User: The target is DNA polymerase III subunit chi.

Target sequence: MGDVYFYHLTRSPLEVTLPMLVERSLRAGWHVAIRARDRERLGWLDEKLWLGPDDGFLAHGIAGGPHDALQPVLLTTGQERANDAQCLMAVDGAAVNASECADLARVCILFDGNDAAAVDRARGQWKELTDAGAGAQYWSEEGGGWRKKAEKQPG

Starting binder: SVEEQIEEVKEEARKKKRMYRDTYYYSSGPGADARLISLDKEIKELLKKLKALKQELFNLEASQ

The predicted pose of the binder on its target:
Amino acid sequence: MGDVYFYHLTRSPLEVTLPMLVERSLRAGWHVAIRARDRERLGWLDEKLWLGPDDGFLAHGIAGGPHDALQPVLLTTGQERANDAQCLMAVDGAAVNASECADLARVCILFDGNDAAAVDRARGQWKELTDAGAGAQYWSEEGGGWRKKAEKQPG
Amino acid sequence: SVEEQIEEVKEEARKKKRMYRDTYYYSSGPGADARLISLDKEIKELLKKLKALKQELFNLEASQ
Repeated sequence: MGDVYFYHLTRSPLEVTLPMLVERSLRAGWHVAIRARDRERLGWLDEKLWLGPDDGFLAHGIAGGPHDALQPVLLTTGQERANDAQCLMAVDGAAVNASECADLARVCILFDGNDAAAVDRARGQWKELTDAGAGAQYWSEEGGGWRKKAEKQPG
Repeated sequence: SVEEQIEEVKEEARKKKRMYRDTYYYSSGPGADARLISLDKEIKELLKKLKALKQELFNLEASQ
């Protein structure tokens, strides 16, 4: 089973944290799939990635077109990984299954820590995935930096 | 000025990012694939130039 990383978002919102994690994954040599629950949310994320800082650029696009295999970063509402992504980043409670944790190099689950329902969903995902044998780490932002708050060994 | 060069490079990068997005969503075929690859490289080169210009500006301001 691969590792799953839970990111409890509070001080830094999704549109700040997600690009940072994507850039880190690209530097590790991984292609990335970003999974959300609906097309409107994908459109929002796509726009935020395009409006990123003037000194940054993450080549990306929404999945389903003729250029998917070329893209280092694909946004999708499905389970496809047409760019052969080794890293999955699920946002807004998008589903993640245990086989993806087993098969992928990295799985990240980002959720709004200021939203009790989102926190509850993330706890459910933690239990489900760790019960299935995945190792997991729980990260939150405190004092201007990201700190690991909990972890579970695989198995 | 260095400040004017910074703004020119920023604008050129924004234009090429927009071209990349438009090519991704509205073009297809081997020519479009090649354009996406070329634009990615061009954007990254502009960002290197931007970083160098910002460092130059910082150095000039620190010497005052």

Expert: All structures and effects on binding here are computed from a model's assessment of the interface, not measured.

User: Suppose the binder carries K10A. Does it become a poorer binder?

Expert: No, it is predicted to be about as good. K10, in the binder's first helix, rests against target D54, which alanine only grazes, so that contact seems dispensable. The starting design remains the template.

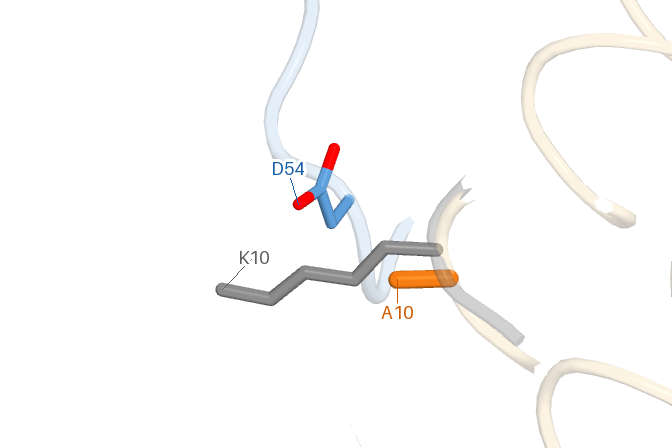
K10A beside target D54, with the old side chain gray, the new one orange and target residues blue. In every panel, a dashed line is a polar contact in that particular model; the text goes by what most predictions agree on, which may be fewer bonds.

User: Do Y20S and L47H make a better binder?

Expert: No, a worse one by prediction. Binder Y20 lies against target W50, F57 and A59 and hydrogen-bonds to Q71, while L47, in the binder's second helix, covers target D55, G56 and F57. Polar replacements may undo that packing, but the candidate cannot be placed reliably.

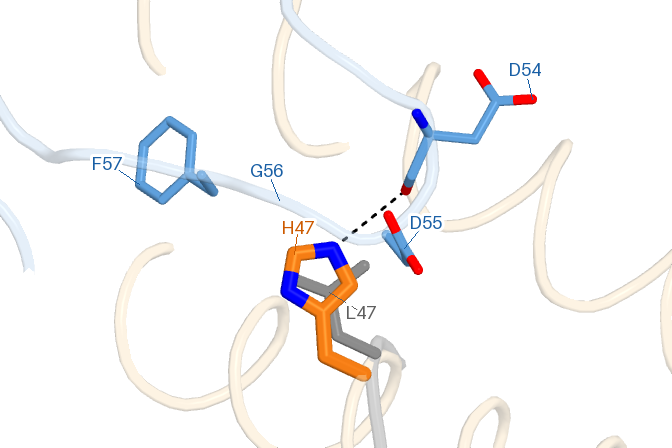
L47H with target D54, D55, G56 and F57.

User: Do K17S and Y20M favour or disfavour binding?

Expert: They disfavour predicted binding. They remove the binder's Y20 ring along with K17, which touches target F57 and hydrogen-bonds to the G56 backbone. The new contacts are uncertain, and either loss could be responsible.

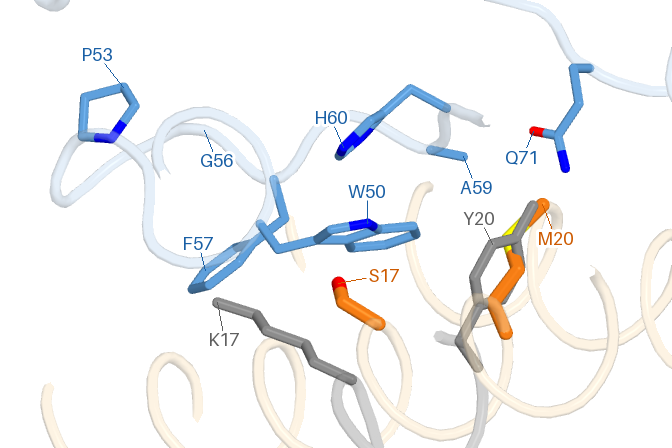
K17S and Y20M near target W50, G56, F57 and Q71.

User: How would you sort S28N with N59E: stronger, weaker or no change?

Expert: No appreciable change is predicted, so the template stays. S28, in the binder's loop, touches target P66, while binder N59 has no lasting contact. The candidate's position is uncertain, so contacts cannot explain the tie.

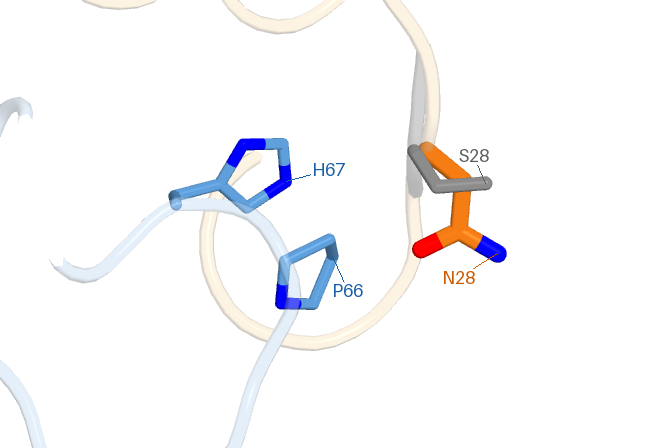
S28N beside target P66 and H67.

User: Do D33L and K54M strengthen or weaken the complex?

Expert: Neither, as modelled. On the binder's second helix, L33 still meets target L70 but loses the hydrogen bond to H67, and M54 gives up the salt bridge to target D55. These polar contacts appear nonessential. Neither mutation is kept.

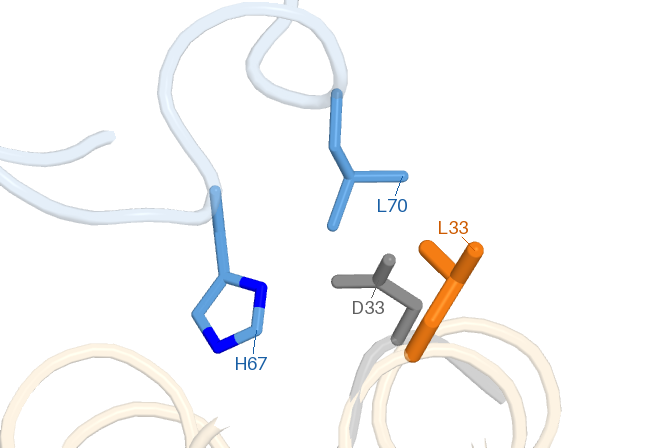
D33L beside target H67 and L70.

User: Suppose R14Y and K17L are present. Is the binder poorer?

Expert: Yes, it is expected to be. Binder R14 forms a salt bridge with target D54, and binder K17 bonds to the target's G56 backbone. Removing positive charges beside this acidic loop plausibly hurts, though the new arrangement is unresolved.

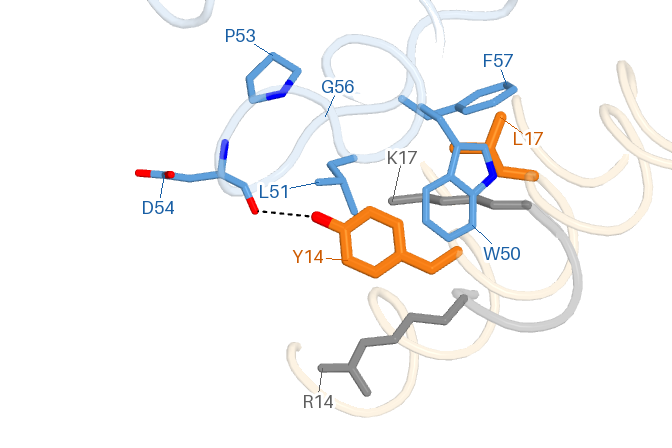
R14Y and K17L near target D54, G56 and F57.

User: Do Y20I and D40V improve the binder?

Expert: No, the prediction is worse. In the template, binder Y20 and D40 both touch target F57; the candidate has no dependable placement. Each candidate replacing Y20 has fared worse, suggesting that its broad ring matters, although another mutation always accompanies it.

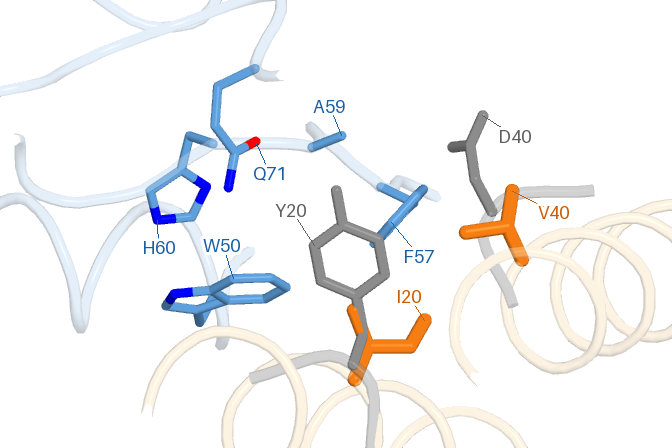
Y20I and D40V near target W50, F57, A59 and Q71.

User: Comment on whether K10L with D40F favours binding.

Expert: The pair favours predicted binding and enters the template. Binder L10 touches target D54, as lysine does. F40 keeps aspartate's contact with target F57 and also reaches A59, so a ring probably suits this nonpolar patch better than a charge. Elsewhere, binder Y20 gains packing against target Q71, while binder S28 leaves target P66. Either mutation could contribute.

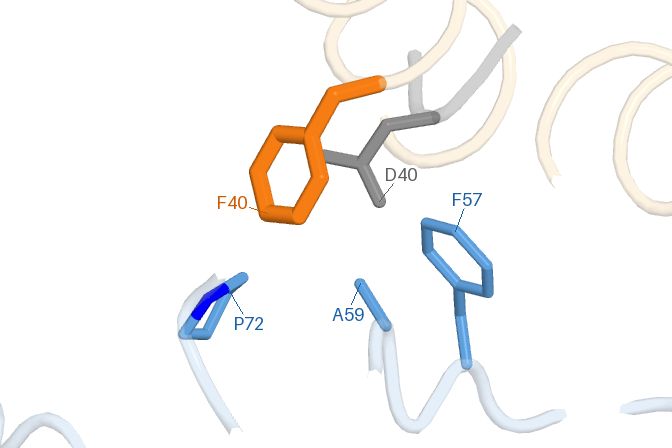
D40F with target F57, A59 and P72.

User: Where does R35K with F40D belong: stronger, weaker or unchanged?

Expert: Weaker, by prediction. Binder position 35 makes no sustained contact either way. Restoring D40 loses target A59, and the binder also loses Y20's packing on target Q71 and Y24's hydrogen bond to target D68, though S28 regains target P66. With L10 still present, this points toward F40 behind the earlier gain.

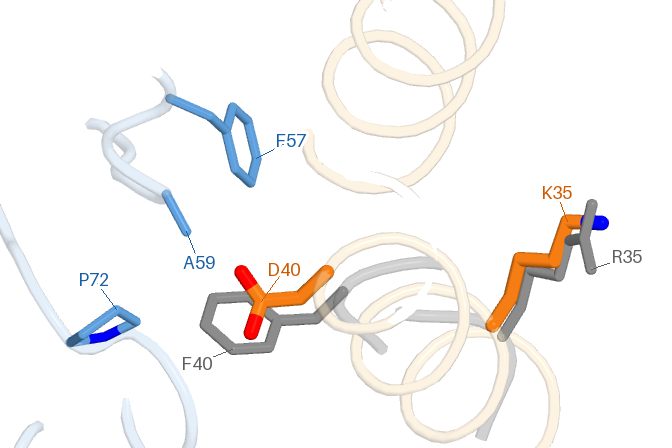
F40D and R35K, with target F57, A59 and P72.

User: Do Y25H and L47Q strengthen or weaken the complex?

Expert: They greatly weaken the modelled complex. Binder Y25 hydrogen-bonds to target D46 and the I62 backbone, which the shorter histidine may not reach. Glutamine may also fit the target's D55–F57 stretch less well than leucine. Without a trustworthy structure, both remain inferences.

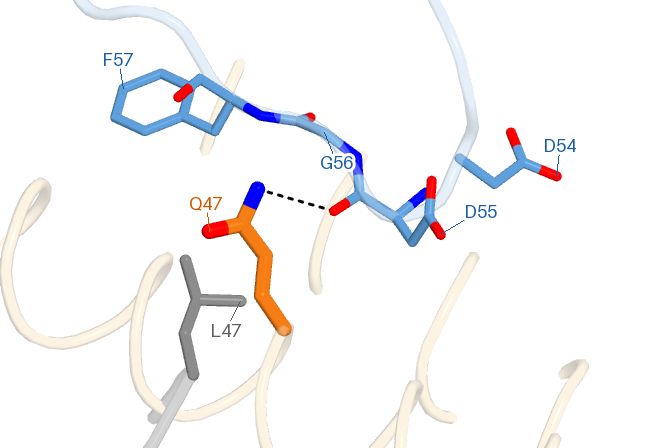
L47Q with target D54, D55, G56 and F57.

User: Suppose the template takes D33Y and L50K. Does binding suffer?

Expert: Yes, predicted binding is poorer. Binder Y33 retains target L70 but lacks the bond to H67. K50 keeps leucine's packing on target D55 and adds a salt bridge, yet binder K54 loses its own bridge to that residue. The lysines may simply compete for the same charge.

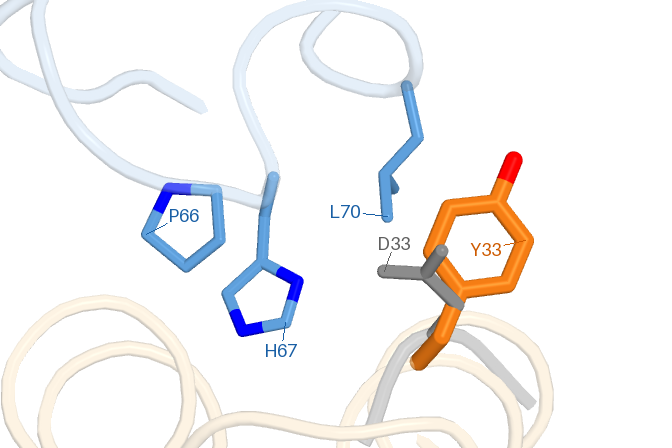
D33Y near target P66, H67 and L70.

User: Does Y24F make a better binder?

Expert: Yes, a far better one by prediction, and it becomes the template. In the binder's first helix, either ring sits against target G61, H67 and Q71. Phenylalanine lacks the hydroxyl, and the hydrogen bonds to target D68 and the I62 backbone disappear. Perhaps those bonds do not repay the cost of stripping water from the hydroxyl; the contacts alone do not explain the gain.

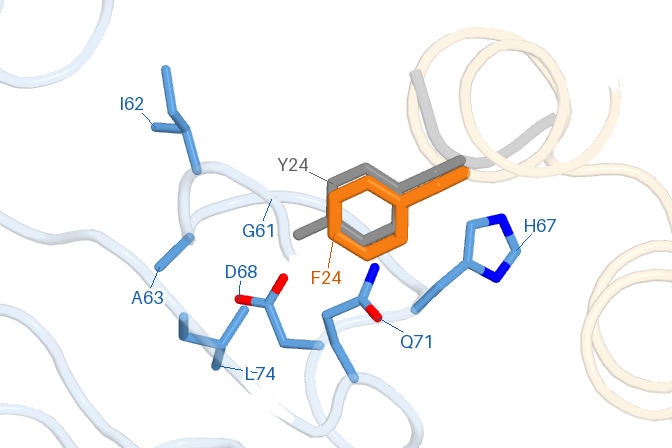
Y24F among target G61, I62, H67, D68 and Q71.

User: Are L36E and L47K favourable or unfavourable?

Expert: Strongly unfavourable for computed binding. Binder L36 nestles against target H67 and L70, and binder L47 against target D55, G56 and F57. Burying charges there is probably costly, even for a lysine near aspartate, though the new contacts are unknown.

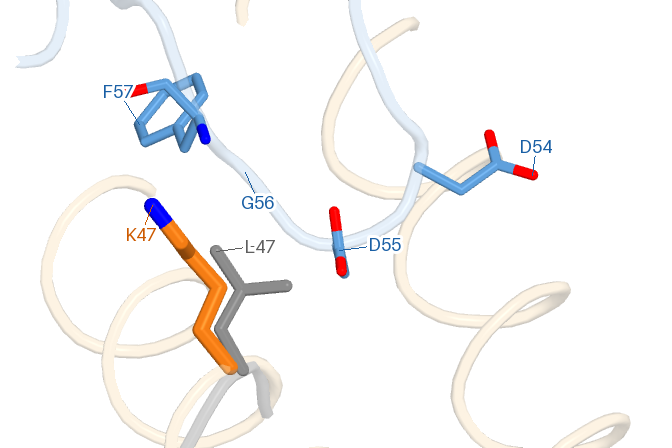
L47K laid onto the earlier design's pose, near target D55, G56 and F57.

User: Classify F24Y with F40S as stronger, weaker or unchanged.

Expert: Much weaker, as predicted. Binder Y24 recovers its hydrogen bonds, but S40 merely brushes target F57, where phenylalanine spans F57, A59 and P72. Binder I37 also loses target L70, while binder S28 returns to target P66. This fits the earlier signs that both positions prefer phenylalanine.

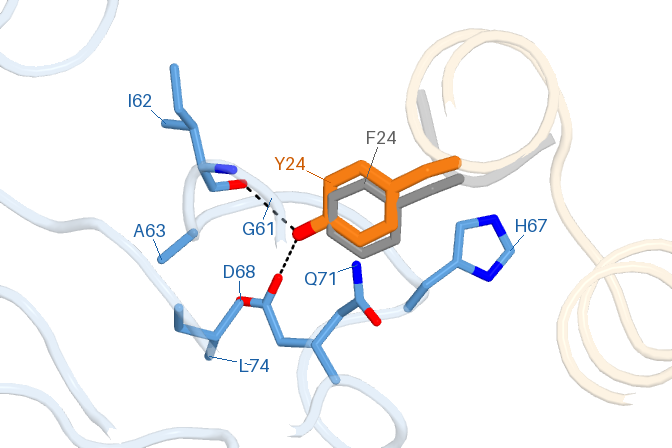
F24Y among target G61, I62, H67, D68 and Q71.

User: Is the complex strengthened or weakened by R21Q and Y25I?

Expert: It is predicted to weaken sharply. Binder R21 lies against target W50, while binder Y25 touches target G61 and bonds to D46 and the I62 backbone. Glutamine is shorter than arginine, and isoleucine's side chain cannot hydrogen-bond. Either may matter, but the candidate's geometry is unclear.

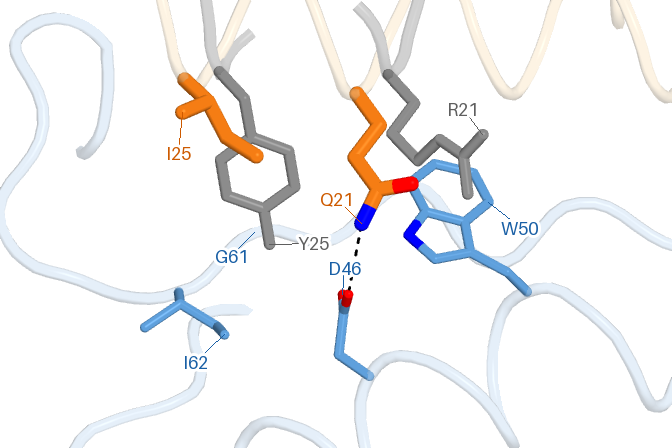
R21Q and Y25I near target D46, W50, G61 and I62.

User: Suppose D33A and I43V are introduced. Is the binder poorer?

Expert: No, it is predicted to be better, and both mutations are kept. Binder A33 only skims target H67 and L70, giving up aspartate's hydrogen bond, while binder V43 keeps isoleucine's contact with target F57. Alanine generally favours helices, which might help, but the contacts offer no clear cause and neither mutation is tested alone.

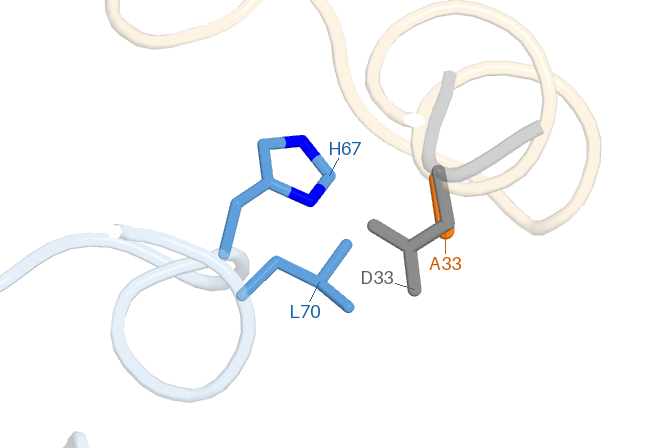
D33A beside target H67 and L70.

User: Which design is best overall?

Expert: The one carrying K10L, Y24F, D33A, D40F and I43V. It has a confidently modelled interface and is predicted to bind far better than the start.

Final binder: SVEEQIEEVLEEARKKKRMYRDTFYYSSGPGAAARLISLFKEVKELLKKLKALKQELFNLEASQ

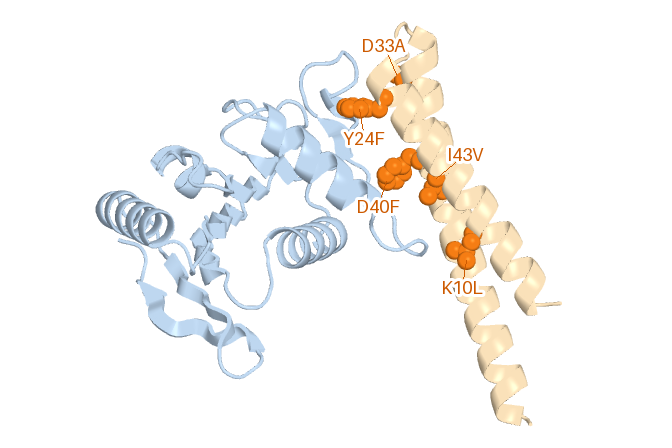
The final complex, with the target pale blue, the binder pale orange and side chains that differ from the start as orange spheres.

User: What does this target want from a binder?

Expert: The predictions favour an aromatic centre with polar contacts around it. The clearest preference is phenylalanine over tyrosine at binder position 24, against target G61, H67 and Q71. Paired mutations also support binder Y20 and F40 around target F57 and A59, binder Y25 reaching target D46 and the I62 backbone, and leucines at binder positions 36 and 47.

Long, positive side chains appear to suit binder positions 14 and 17 beside the target's D54 loop, and position 21 beside target D46 and W50. Binder positions 10 and 54 seem tolerant, and the smaller A33 and V43 do well together.

The predictions argue against replacing the central rings with small residues or putting polar or charged groups at positions 36, 40 and 47. An added hydrogen bond or salt bridge does not guarantee better predicted binding.